# Mutating an antibody Fv against a tetratricopeptide repeat protein

The target is a tetratricopeptide repeat protein from Cyanobacteriota.

Target sequence: MQGDQNCYESHEWNWQLYTKTGNQRMQANLYQEAQQAYQQAVDLAKSLLSQAKHTATHPDAIHVYVVSCHNLADCFLAMGDARQAEAILQQAYTEIIDTMNQSSFSKDLRFEALKALKIASCEMHSFYQQQNQLTSANKVMQDAIASAKVFLAQFQIQQIYP

Starting Fv, with heavy and light chains each numbered sequentially: VH: EVQLVESGGGLVQPGGSLRLSCAASGLTIYNSEMSWVRQAPGKGLEWVSVFFYRSYTDNADSVKGRFTISRDNSKNTLYLQMNSLRAEDTAVYYCARHTHSGYMDVWGQGTTVTVSS VL: DIQMTQSPSSLSASVGDRVTITCRASQSIYSELNWYQQKPGKAPKLLIYAASKLQSGVPSRFSGSGSGTDFTLTISSLQPEDFAIYYCQEDLDMSFPVTFGPGTKVDIK

Co-folded model of the target and the binder:
Amino acid sequence: MQGDQNCYESHEWNWQLYTKTGNQRMQANLYQEAQQAYQQAVDLAKSLLSQAKHTATHPDAIHVYVVSCHNLADCFLAMGDARQAEAILQQAYTEIIDTMNQSSFSKDLRFEALKALKIASCEMHSFYQQQNQLTSANKVMQDAIASAKVFLAQFQIQQIYP
Amino acid sequence: EVQLVESGGGLVQPGGSLRLSCAASGLTIYNSEMSWVRQAPGKGLEWVSVFFYRSYTDNADSVKGRFTISRDNSKNTLYLQMNSLRAEDTAVYYCARHTHSGYMDVWGQGTTVTVSS
Amino acid sequence: DIQMTQSPSSLSASVGDRVTITCRASQSIYSELNWYQQKPGKAPKLLIYAASKLQSGVPSRFSGSGSGTDFTLTISSLQPEDFAIYYCQEDLDMSFPVTFGPGTKVDIK
């Protein structure tokens, strides 16, 4: 437990470093370098989330993953690559849904995934709106609302029956 | 210290337009989720518009199609463009910062909009 | 599409009284409910977030409780500065709007 905690914190520190590097390169319009740094951040965030799932600790790890995916999407959009931007946005969204719906994960992690669903669905809605895909934009929001309602009904029942 | 200062309110005739500004200090507007909330005289609080996360915007049904929220990151300022104003839009307009948990922990002091002949 | 109601709409109380205000959501919002205080001519001020957590600088006589659909704000011993309008607000709905309750006015008797 103590060793796992220290390993998580070390990897989180490295995640912060790659994220800051990516942000600096984005600010300087060095998009290929930003992409490389953000990809490293996404890979580290995925590892952090996997550890959080296994140890039932660090429920904020889902937000680390989602932010990393969204930073990479911004970078792809700046490079004119809407297809890869869509793919990484969808990847974050799918991970959120899978985390919310896995009953074996901690309740704290699943609830943080619900909070992340709002962020991710809004980001995807904005992406589709910018791409003039209004039907897809509306569908993402409707699907997210439906998923949240199902989760909250189940989550509230579990809170009442400890 | 975080502060929000609204401006741009005033008296306007029905059908007119007005642009409200919310200047932020002590926070970077790009990293914040921001709303406009209004309060008609003697009435409760009504959410009007949101700029959420990076680029998502939405409006209450009562103002949809007439009001547009926007953000200028270089000026650290939030705007509300109000068109086709009606008497029922008369209110004090507040801007507010949301935390990521959704509650509004910083409010401006408001700017008054009066829509009257 | 979450609708919020508050009860009572107004009340009169004396300094020192225990005051209880209720808020009900049209569907479960778990513990994602906030309470605000607004004095005449002033902006709203956050009192309580996440149903029961006291914002920094708010006196301990304020407390919140509840989960699901039914929530309560309690002022254990009303003070002169507590005469105000109190609003609840949900922040769990995936759609915007963020929904406020209609408010409860607390007046001096």
């Amino acid at each position: 437990m103590q060793g796992d905690q220290n390993c998580y914190e070390s990897h989180e520190w490295n995640w912060q470093l790659y994220t800051k590097t990516g942000n600096q390169r984005m600010q300087a319009n060095l998009y290929q370098e930003a992409q490389q740094a953000y990809q490293q951040a996404v890979d580290l965030a995925k590892s952090l989330l996997s550890q959080a799932k296994h140890t039932a600790t660090h429920p904020d790890a889902i937000h680390v993953y989602v932010v990393s995916c969204h930073n990479l999407a911004d970078c792809f959009l700046a490079m004119g690559d809407a297809r890869q931007a869509e793919a990484i946005l969808q990847q974050a969204y799918t991970e959120i849904i899978d985390t919310m719906n896995q009953s074996s994960f901690s309740k704290d992690l699943r609830f943080e995934a619900l909070k992340a669903l709002k962020i991710a669905s809004c980001e995807m809605h904005s992406f589709y709106q910018q791409q003039n895909q209004l039907t897809s934009a509306n569908k993402v929001m409707q699907d997210a609302i439906a998923s949240a309602k199902v989760f909250l009904a189940q989550f509230q029942i579990q809170q009442i029956y400890p | 210290e975080v502060q929000l200062v609204e401006s741009g309110g005033g008296l306007v005739q029905p059908g007119g337009s007005l642009r409200l500004s919310c200047a932020a200090s002590g926070l970077t507007i790009y990293n914040s989720e921001m709303s406009w909330v209004r309060q008609a005289p003697g009435k409760g609080l009504e959410w009007v518009s949101v700029f959420f996360y990076r680029s998502y915007t939405d409006n209450a049904d009562s103002v949809k199609g007439r009001f547009t929220i926007s953000r200028d990151n270089s000026k650290n300022t939030l705007y509300l463009q109000m068109n086709s104003l009606r008497a029922e839009d008369t209110a004090v307009y507040y801007c507010a910062r949301h935390t990521h948990s959704g509650y509004m922990d910083v409010w401006g002091q408001g700017t008054t909009v009066t829509v009257s002949s | 599409d979450i609708q919020m109601t508050q009860s009572p709409s107004s009340l009169s109380a004396s300094v020192g009284d225990r005051v209880t205000i209720t808020c009900r959501a049209s569907q479960s919002i778990y513990s994602e409910l906030n309470w605000y205080q607004q004095k005449p001519g002033k902006a709203p001020k956050l009192l309580i977030y996440a149903a029961s957590k006291l914002q920094s600088g708010v006196p301990s006589r304020f407390s919140g409780s509840g989960s699901g659909t039914d929530f309560t704000l309690t002022i254990s011993s009303l003070q002169p500065e507590d005469f105000a309008i109190y609003y609840c607000q949900e922040d769990l709905d995936m759609s915007f709007p963020v929904t406020f309750g209609p408010g409860t006015k607390v007046d001096i008797k």

Every structure and outcome here reflects a computed view of the interface, not a laboratory measurement.

## Step 1: light Y30→G

Grafting light Y30→G onto the starting design, our first reference, is predicted to loosen its grip on the target. The tyrosine packs against target F111 and F155, whereas glycine only grazes target F111 and L152. Light K53 gains a salt bridge to target D108, but apparently this cannot replace the aromatic packing. Light Y30 stays.

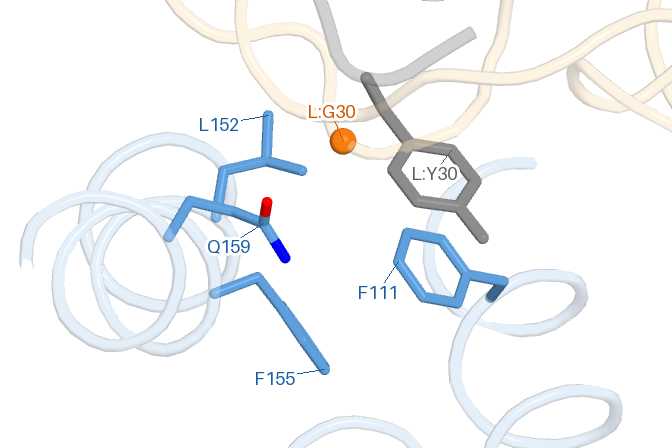
Light Y30→G near target F111, L152 and F155, with the old side chain in gray, the new residue in orange and target residues in blue. Dashes in these pictures mark polar contacts in a single prediction; the text counts only contacts that most of the models share.

## Step 2: heavy S55→L / light D91→W

With heavy S55→L / light D91→W, the Fv is expected to rank below the reference as a binder. Heavy S55 hydrogen-bonds to target S126, which a leucine side chain cannot do, and light D91 has no steady contact. The variant cannot be placed reliably on the target, so the cause remains open. Both mutations are dropped.

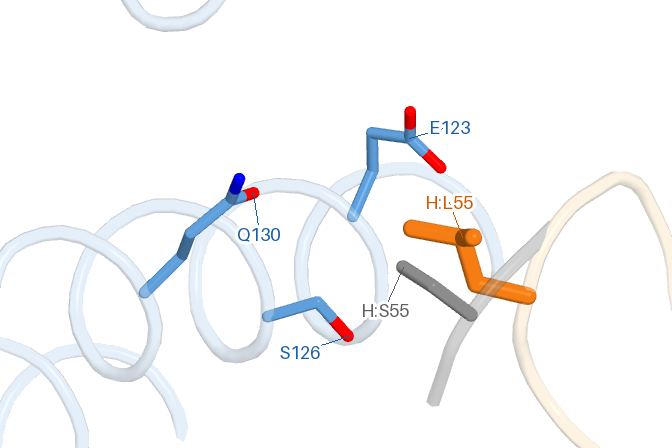
Heavy S55→L near target E123, S126 and Q130.

## Step 3: heavy M104→L / light D93→N

Predicted affinity after heavy M104→L / light D93→N is reduced. Heavy 104 has no steady target contact either way. Light D93 only brushes target K118, while the asparagine packs there and hydrogen-bonds to the backbone of target L114 and K115. These added contacts do not explain the decline. The reference stands.

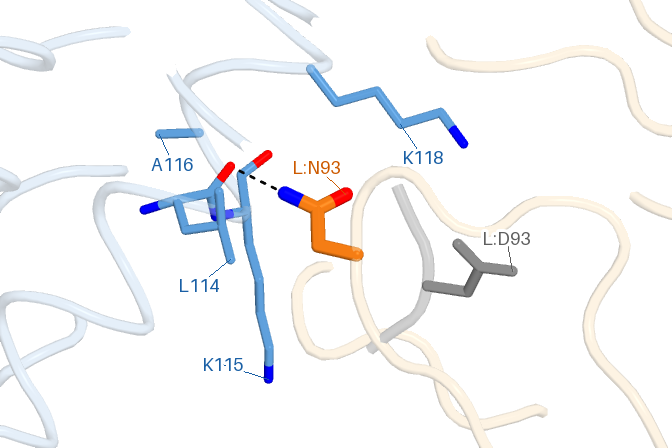
Light D93→N near target L114, K115 and K118, with the old binder laid onto the new pose.

## Step 4: heavy F52→I / heavy S55→R

The heavy F52→I / heavy S55→R variant is predicted to bind about as well as the reference. Phenylalanine lies against target K118, I119 and C122; isoleucine keeps only C122. Arginine trades serine's hydrogen bond to target S126 for salt bridges with target D74 and E123. The pose shifts, and heavy Y53 loses its hydrogen bond to target H70. Gains and losses may cancel, and neither mutation is kept.

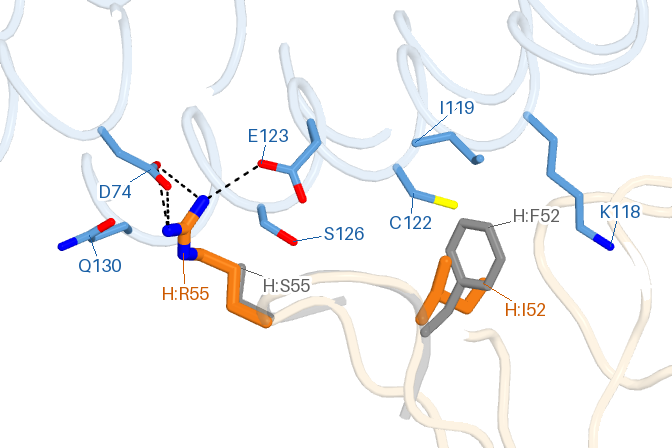
Heavy F52→I / heavy S55→R near target D74, K118, I119, C122 and E123.

## Step 5: heavy F52→Y / light D93→Q

Grafting heavy F52→Y / light D93→Q onto the reference improves its modelled grip. The tyrosine retains packing with target K118 and I119 but leaves C122. Glutamine rests against target K115, where aspartate had only skimmed K118. Elsewhere, heavy Y56 gains hydrogen bonds and packing with target E123, while heavy S55 loses its bond to target S126. The benefit may be partly indirect and cannot be assigned to either mutation alone. This variant becomes the reference.

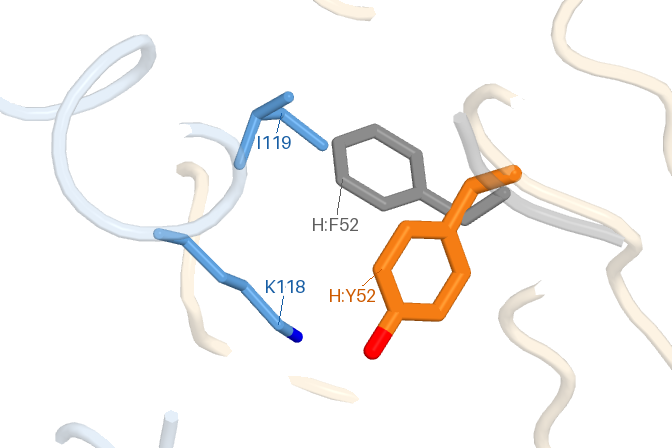
Heavy F52→Y near target K118 and I119, with the old binder laid onto the new pose.

## Step 6: heavy R54→Y

With heavy R54→Y, predicted binding ranks alongside that of the reference. Arginine's salt bridges to target D74 and E123 give way to ring packing against the same residues and a backbone hydrogen bond to E123. Heavy Y30 gains a hydrogen bond to target D74, while heavy Y53 loses its hold on target H70. A positive charge here therefore seems replaceable. Heavy R54 is retained.

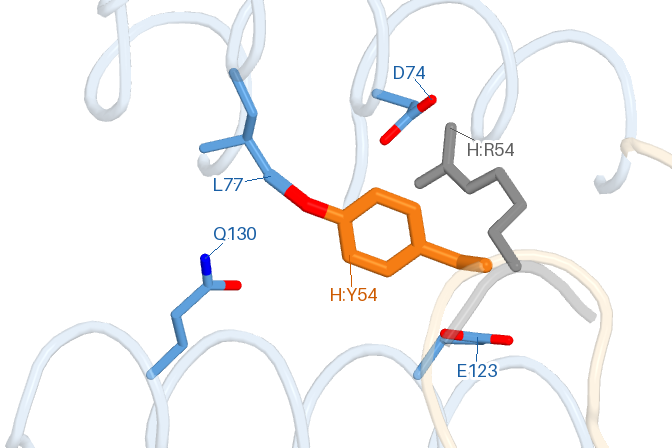
Heavy R54→Y near target D74, L77 and E123, with the old binder laid onto the new pose.

## Step 7: heavy Y52→F / light L92→F

Computed affinity falls after heavy Y52→F / light L92→F. The restored heavy phenylalanine regains target C122, and light 92 moves from target F111 and I157 to L152. The pose shifts, and heavy Y56 loses its hydrogen bonds to target C122 and E123. Either the missing hydroxyl or the bulkier light residue could be responsible. Both mutations are discarded.

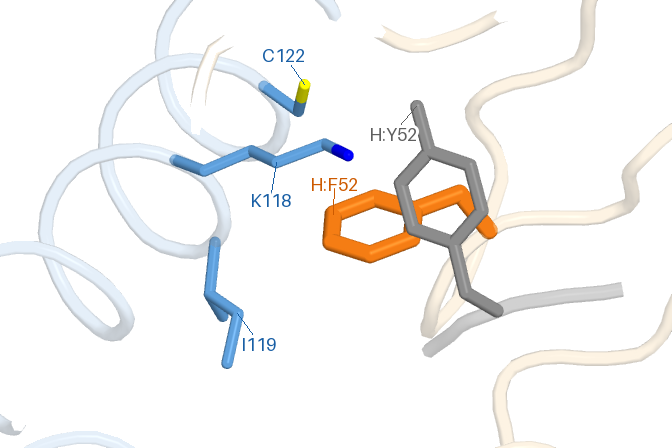
Heavy Y52→F near target K118, I119 and C122.

## Step 8: heavy H98→E / light E32→Y

The heavy H98→E / light E32→Y variant is predicted to bind worse. Neither residue at heavy 98 holds a steady target contact. Light E32 forms a salt bridge with target K115, despite the nearby like charge of target E112; tyrosine instead lies against target F111 and L152. The salt bridge may be worth more than that packing, though heavy Y56 again loses hydrogen bonds and the heavy mutation could contribute. The reference is unchanged.

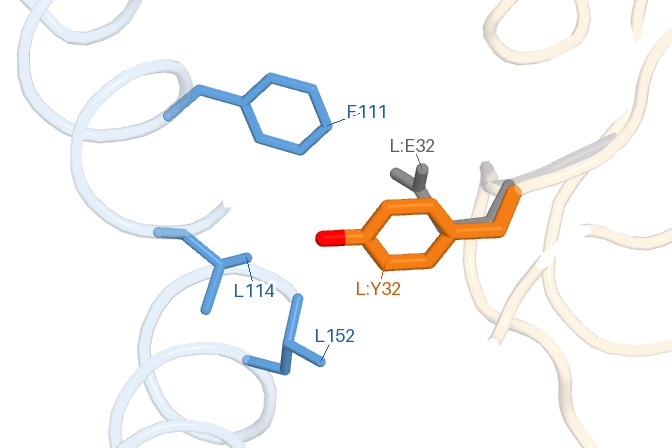
Light E32→Y near target F111, L114 and L152, with the old binder laid onto the new pose.

## Step 9: heavy Y52→L / light Q93→F

Adding heavy Y52→L / light Q93→F to the reference loosens its predicted grip. Leucine keeps target I119 but exchanges K118 for C122. Light 93 leaves target K115 for a largely nonpolar patch formed by L114, L117, K118 and A148. That seems a natural home for phenylalanine, but the pose shifts and heavy Y53 and Y56 lose hydrogen bonds, possibly at greater cost. Neither mutation goes forward.

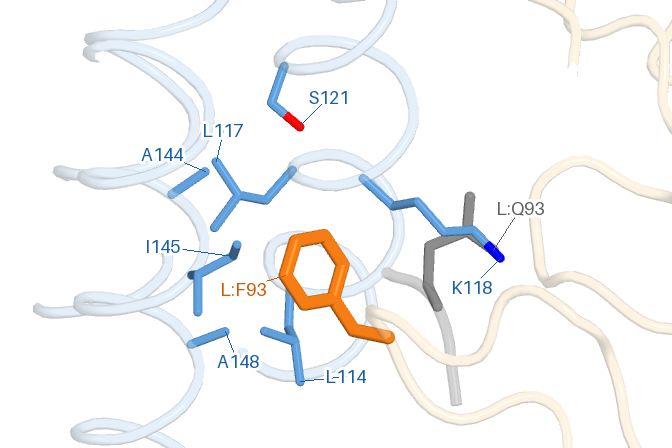
Light Q93→F near target L114, L117, K118 and A148, with the old binder laid onto the new pose.

## Step 10: heavy N31→D / heavy S101→R

With heavy N31→D / heavy S101→R, the Fv ranks below the reference in predicted binding. Heavy 31 has no steady contact before or after. Arginine replaces serine's hydrogen bond to target E112 with salt bridges to target D108 and E112. The charges match, yet the pose shifts: heavy Y52 loses packing with target I119, as do heavy Y53 and Y56 with target E123. Accommodating the longer side chain may disturb these contacts. Both mutations are dropped.

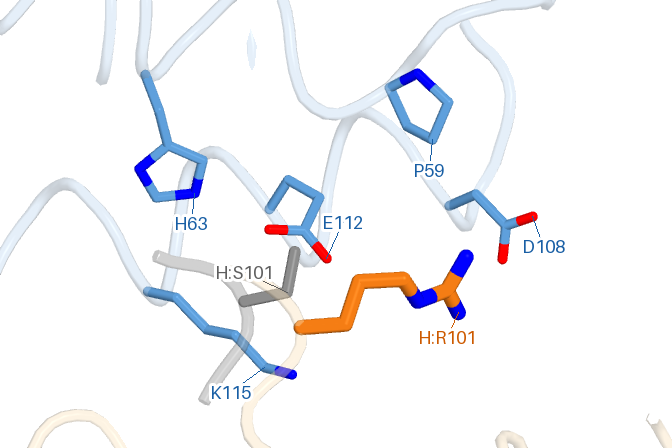
Heavy S101→R near target D108, E112 and K115.

## Step 11: heavy Y52→D / heavy H100→I

Predicted affinity after heavy Y52→D / heavy H100→I is about unchanged. Aspartate gives up tyrosine's packing against target K118 and I119, hardly reaching the latter. Isoleucine extends histidine's contact with target H63 to V64 and V67. A hydrophobic gain at heavy 100 may offset a loss at heavy 52, although the pair does not separate these effects. The reference stands.

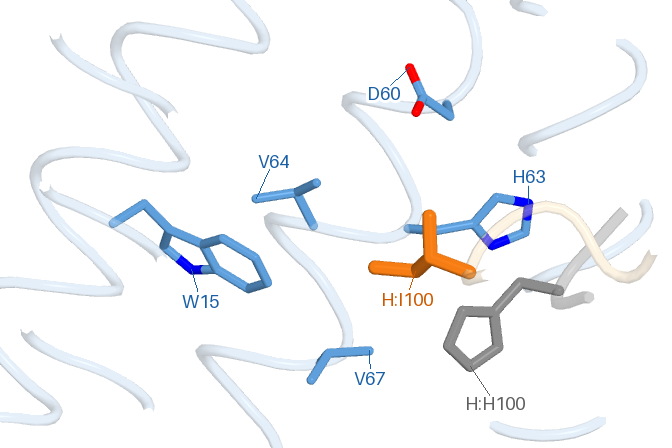
Heavy H100→I near target H63, V64 and V67.

## Step 12: light S95→G

The light S95→G variant is expected to bind worse. Serine makes only glancing contact with target I160, and glycine has no steady contact. Light Q27 also loses a hydrogen bond to the backbone of target Q158. Glycine may make this loop too flexible, something the contacts cannot establish. Light S95 stays.

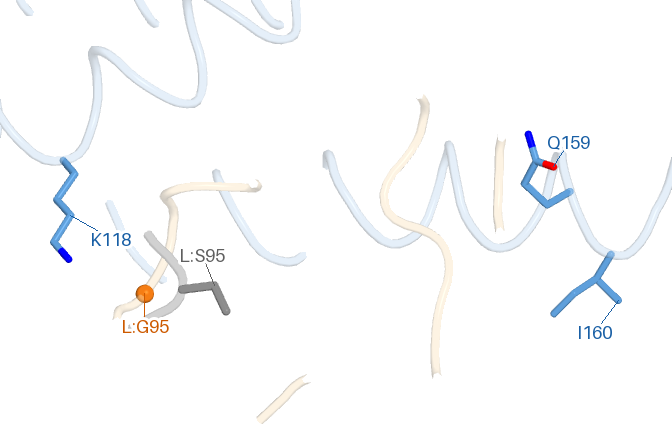
Light S95→G near target K118, Q159 and I160.

## Step 13: heavy H100→F

Grafting heavy H100→F onto the reference improves its predicted grip. Histidine packs against target H63, while phenylalanine covers both H63 and V67. Heavy Y53 also reaches target V67, and heavy Y30 gains a hydrogen bond to target D74. A larger, nonpolar ring plausibly buries the valine better, consistent with the isoleucine contacts in step 11. This variant becomes the reference.

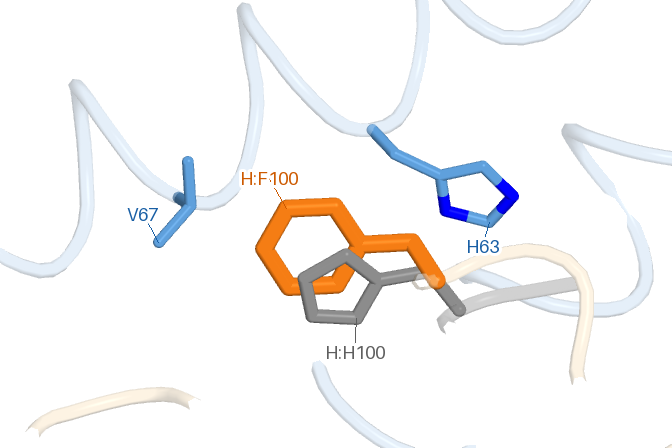
Heavy H100→F near target H63 and V67.

## Step 14: heavy T28→D / light P97→K

With heavy T28→D / light P97→K, the Fv is predicted to rank above the reference as a binder. Threonine has no steady contact, but aspartate accepts a hydrogen bond from target N23, and heavy N31 now bonds to N23 too. Light 97 has no steady contact in either form. The new polar contacts are a plausible cause, though replacing proline could also alter the light loop. Both mutations enter the reference.

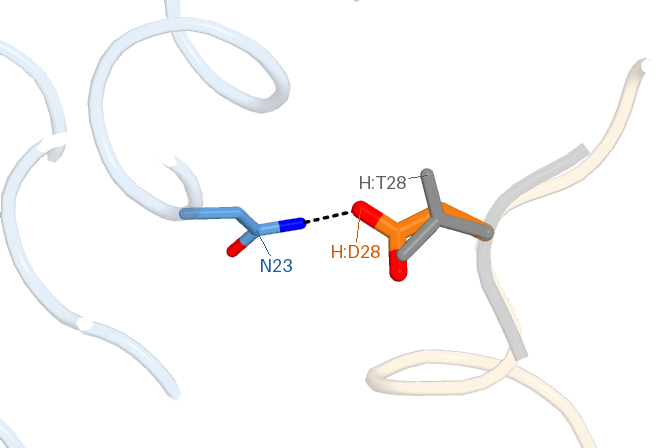
Heavy T28→D near target N23.

## Step 15: heavy F100→S / light F96→A

Modelled affinity after heavy F100→S / light F96→A is greatly reduced. Serine still contacts target H63, adding a backbone hydrogen bond, but loses V67. Light F96 lies against target K118 and C122, whereas alanine scarcely reaches K118. Removing both rings probably leaves too much nonpolar surface uncovered, though the share of each is unknown. Both phenylalanines stay.

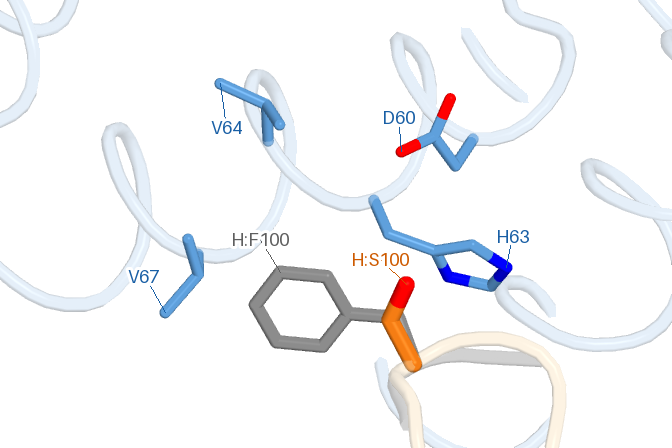
Heavy F100→S near target H63, V64 and V67.

## Step 16: heavy I29→L / light Q93→S

The heavy I29→L / light Q93→S variant is predicted to bind about as well as the reference. Heavy 29 has no steady target contact either way. At light 93, glutamine and serine both hydrogen-bond to target K118 through their own backbone, which may explain why the swap is tolerated. The reference is retained.

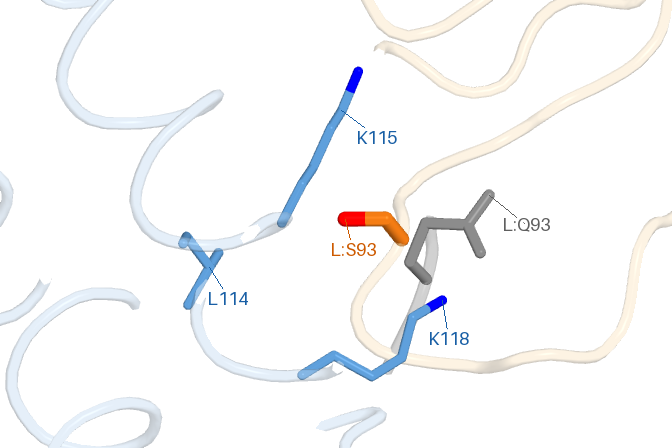
Light Q93→S near target L114, K115 and K118.

## The resulting design

The best design is the reference from step 14, carrying heavy T28→D / F52→Y / H100→F and light D93→Q / P97→K. It is predicted to bind far better than the start, and its interface is modelled with confidence.

Final sequence: VH: EVQLVESGGGLVQPGGSLRLSCAASGLDIYNSEMSWVRQAPGKGLEWVSVFYYRSYTDNADSVKGRFTISRDNSKNTLYLQMNSLRAEDTAVYYCARHTFSGYMDVWGQGTTVTVSS VL: DIQMTQSPSSLSASVGDRVTITCRASQSIYSELNWYQQKPGKAPKLLIYAASKLQSGVPSRFSGSGSGTDFTLTISSLQPEDFAIYYCQEDLQMSFKVTFGPGTKVDIK

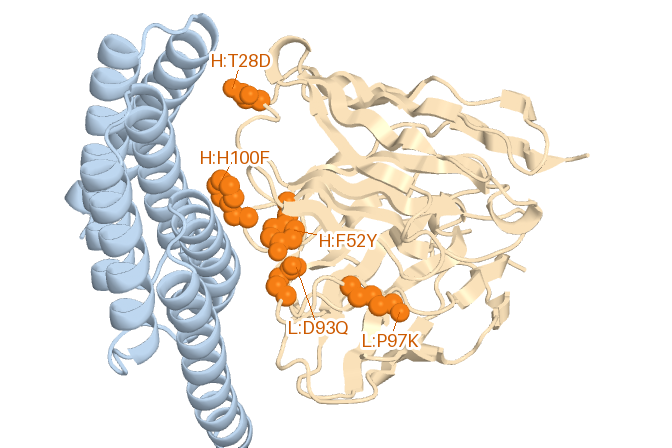
The whole final complex, with the target in pale blue, the binder in pale orange and side chains that differ from the start as orange spheres.

## What this target wants from a binder

The predictions favor aromatic cover for the target's nonpolar surfaces. Single mutations support phenylalanine at heavy 100, against target H63 and V67, and tyrosine at light 30, against target F111 and F155. Light F96 on target K118 and C122, light L92 on target F111, and heavy Y52 have support only from paired mutations. Heavy Y53, on target V67, H70 and I119, and light M94, on target L114 and A148, also carry the interface but remain untested.

Around this packing, the favored design places polar partners: heavy D28 and N31 at target N23, a small hydrogen-bonding serine at heavy 101 for target E112, and an acid at light 32 for target K115. Heavy 54 can meet target D74 with arginine or tyrosine, and light 93 accepts glutamine or serine.

The predictions disfavor glycine at light 30 or 95 and, most strongly, shrinking heavy F100 and light F96 together. They also caution against bulky replacements that shift the pose, since added packing or salt bridges can come with lost contacts at heavy Y53 and Y56.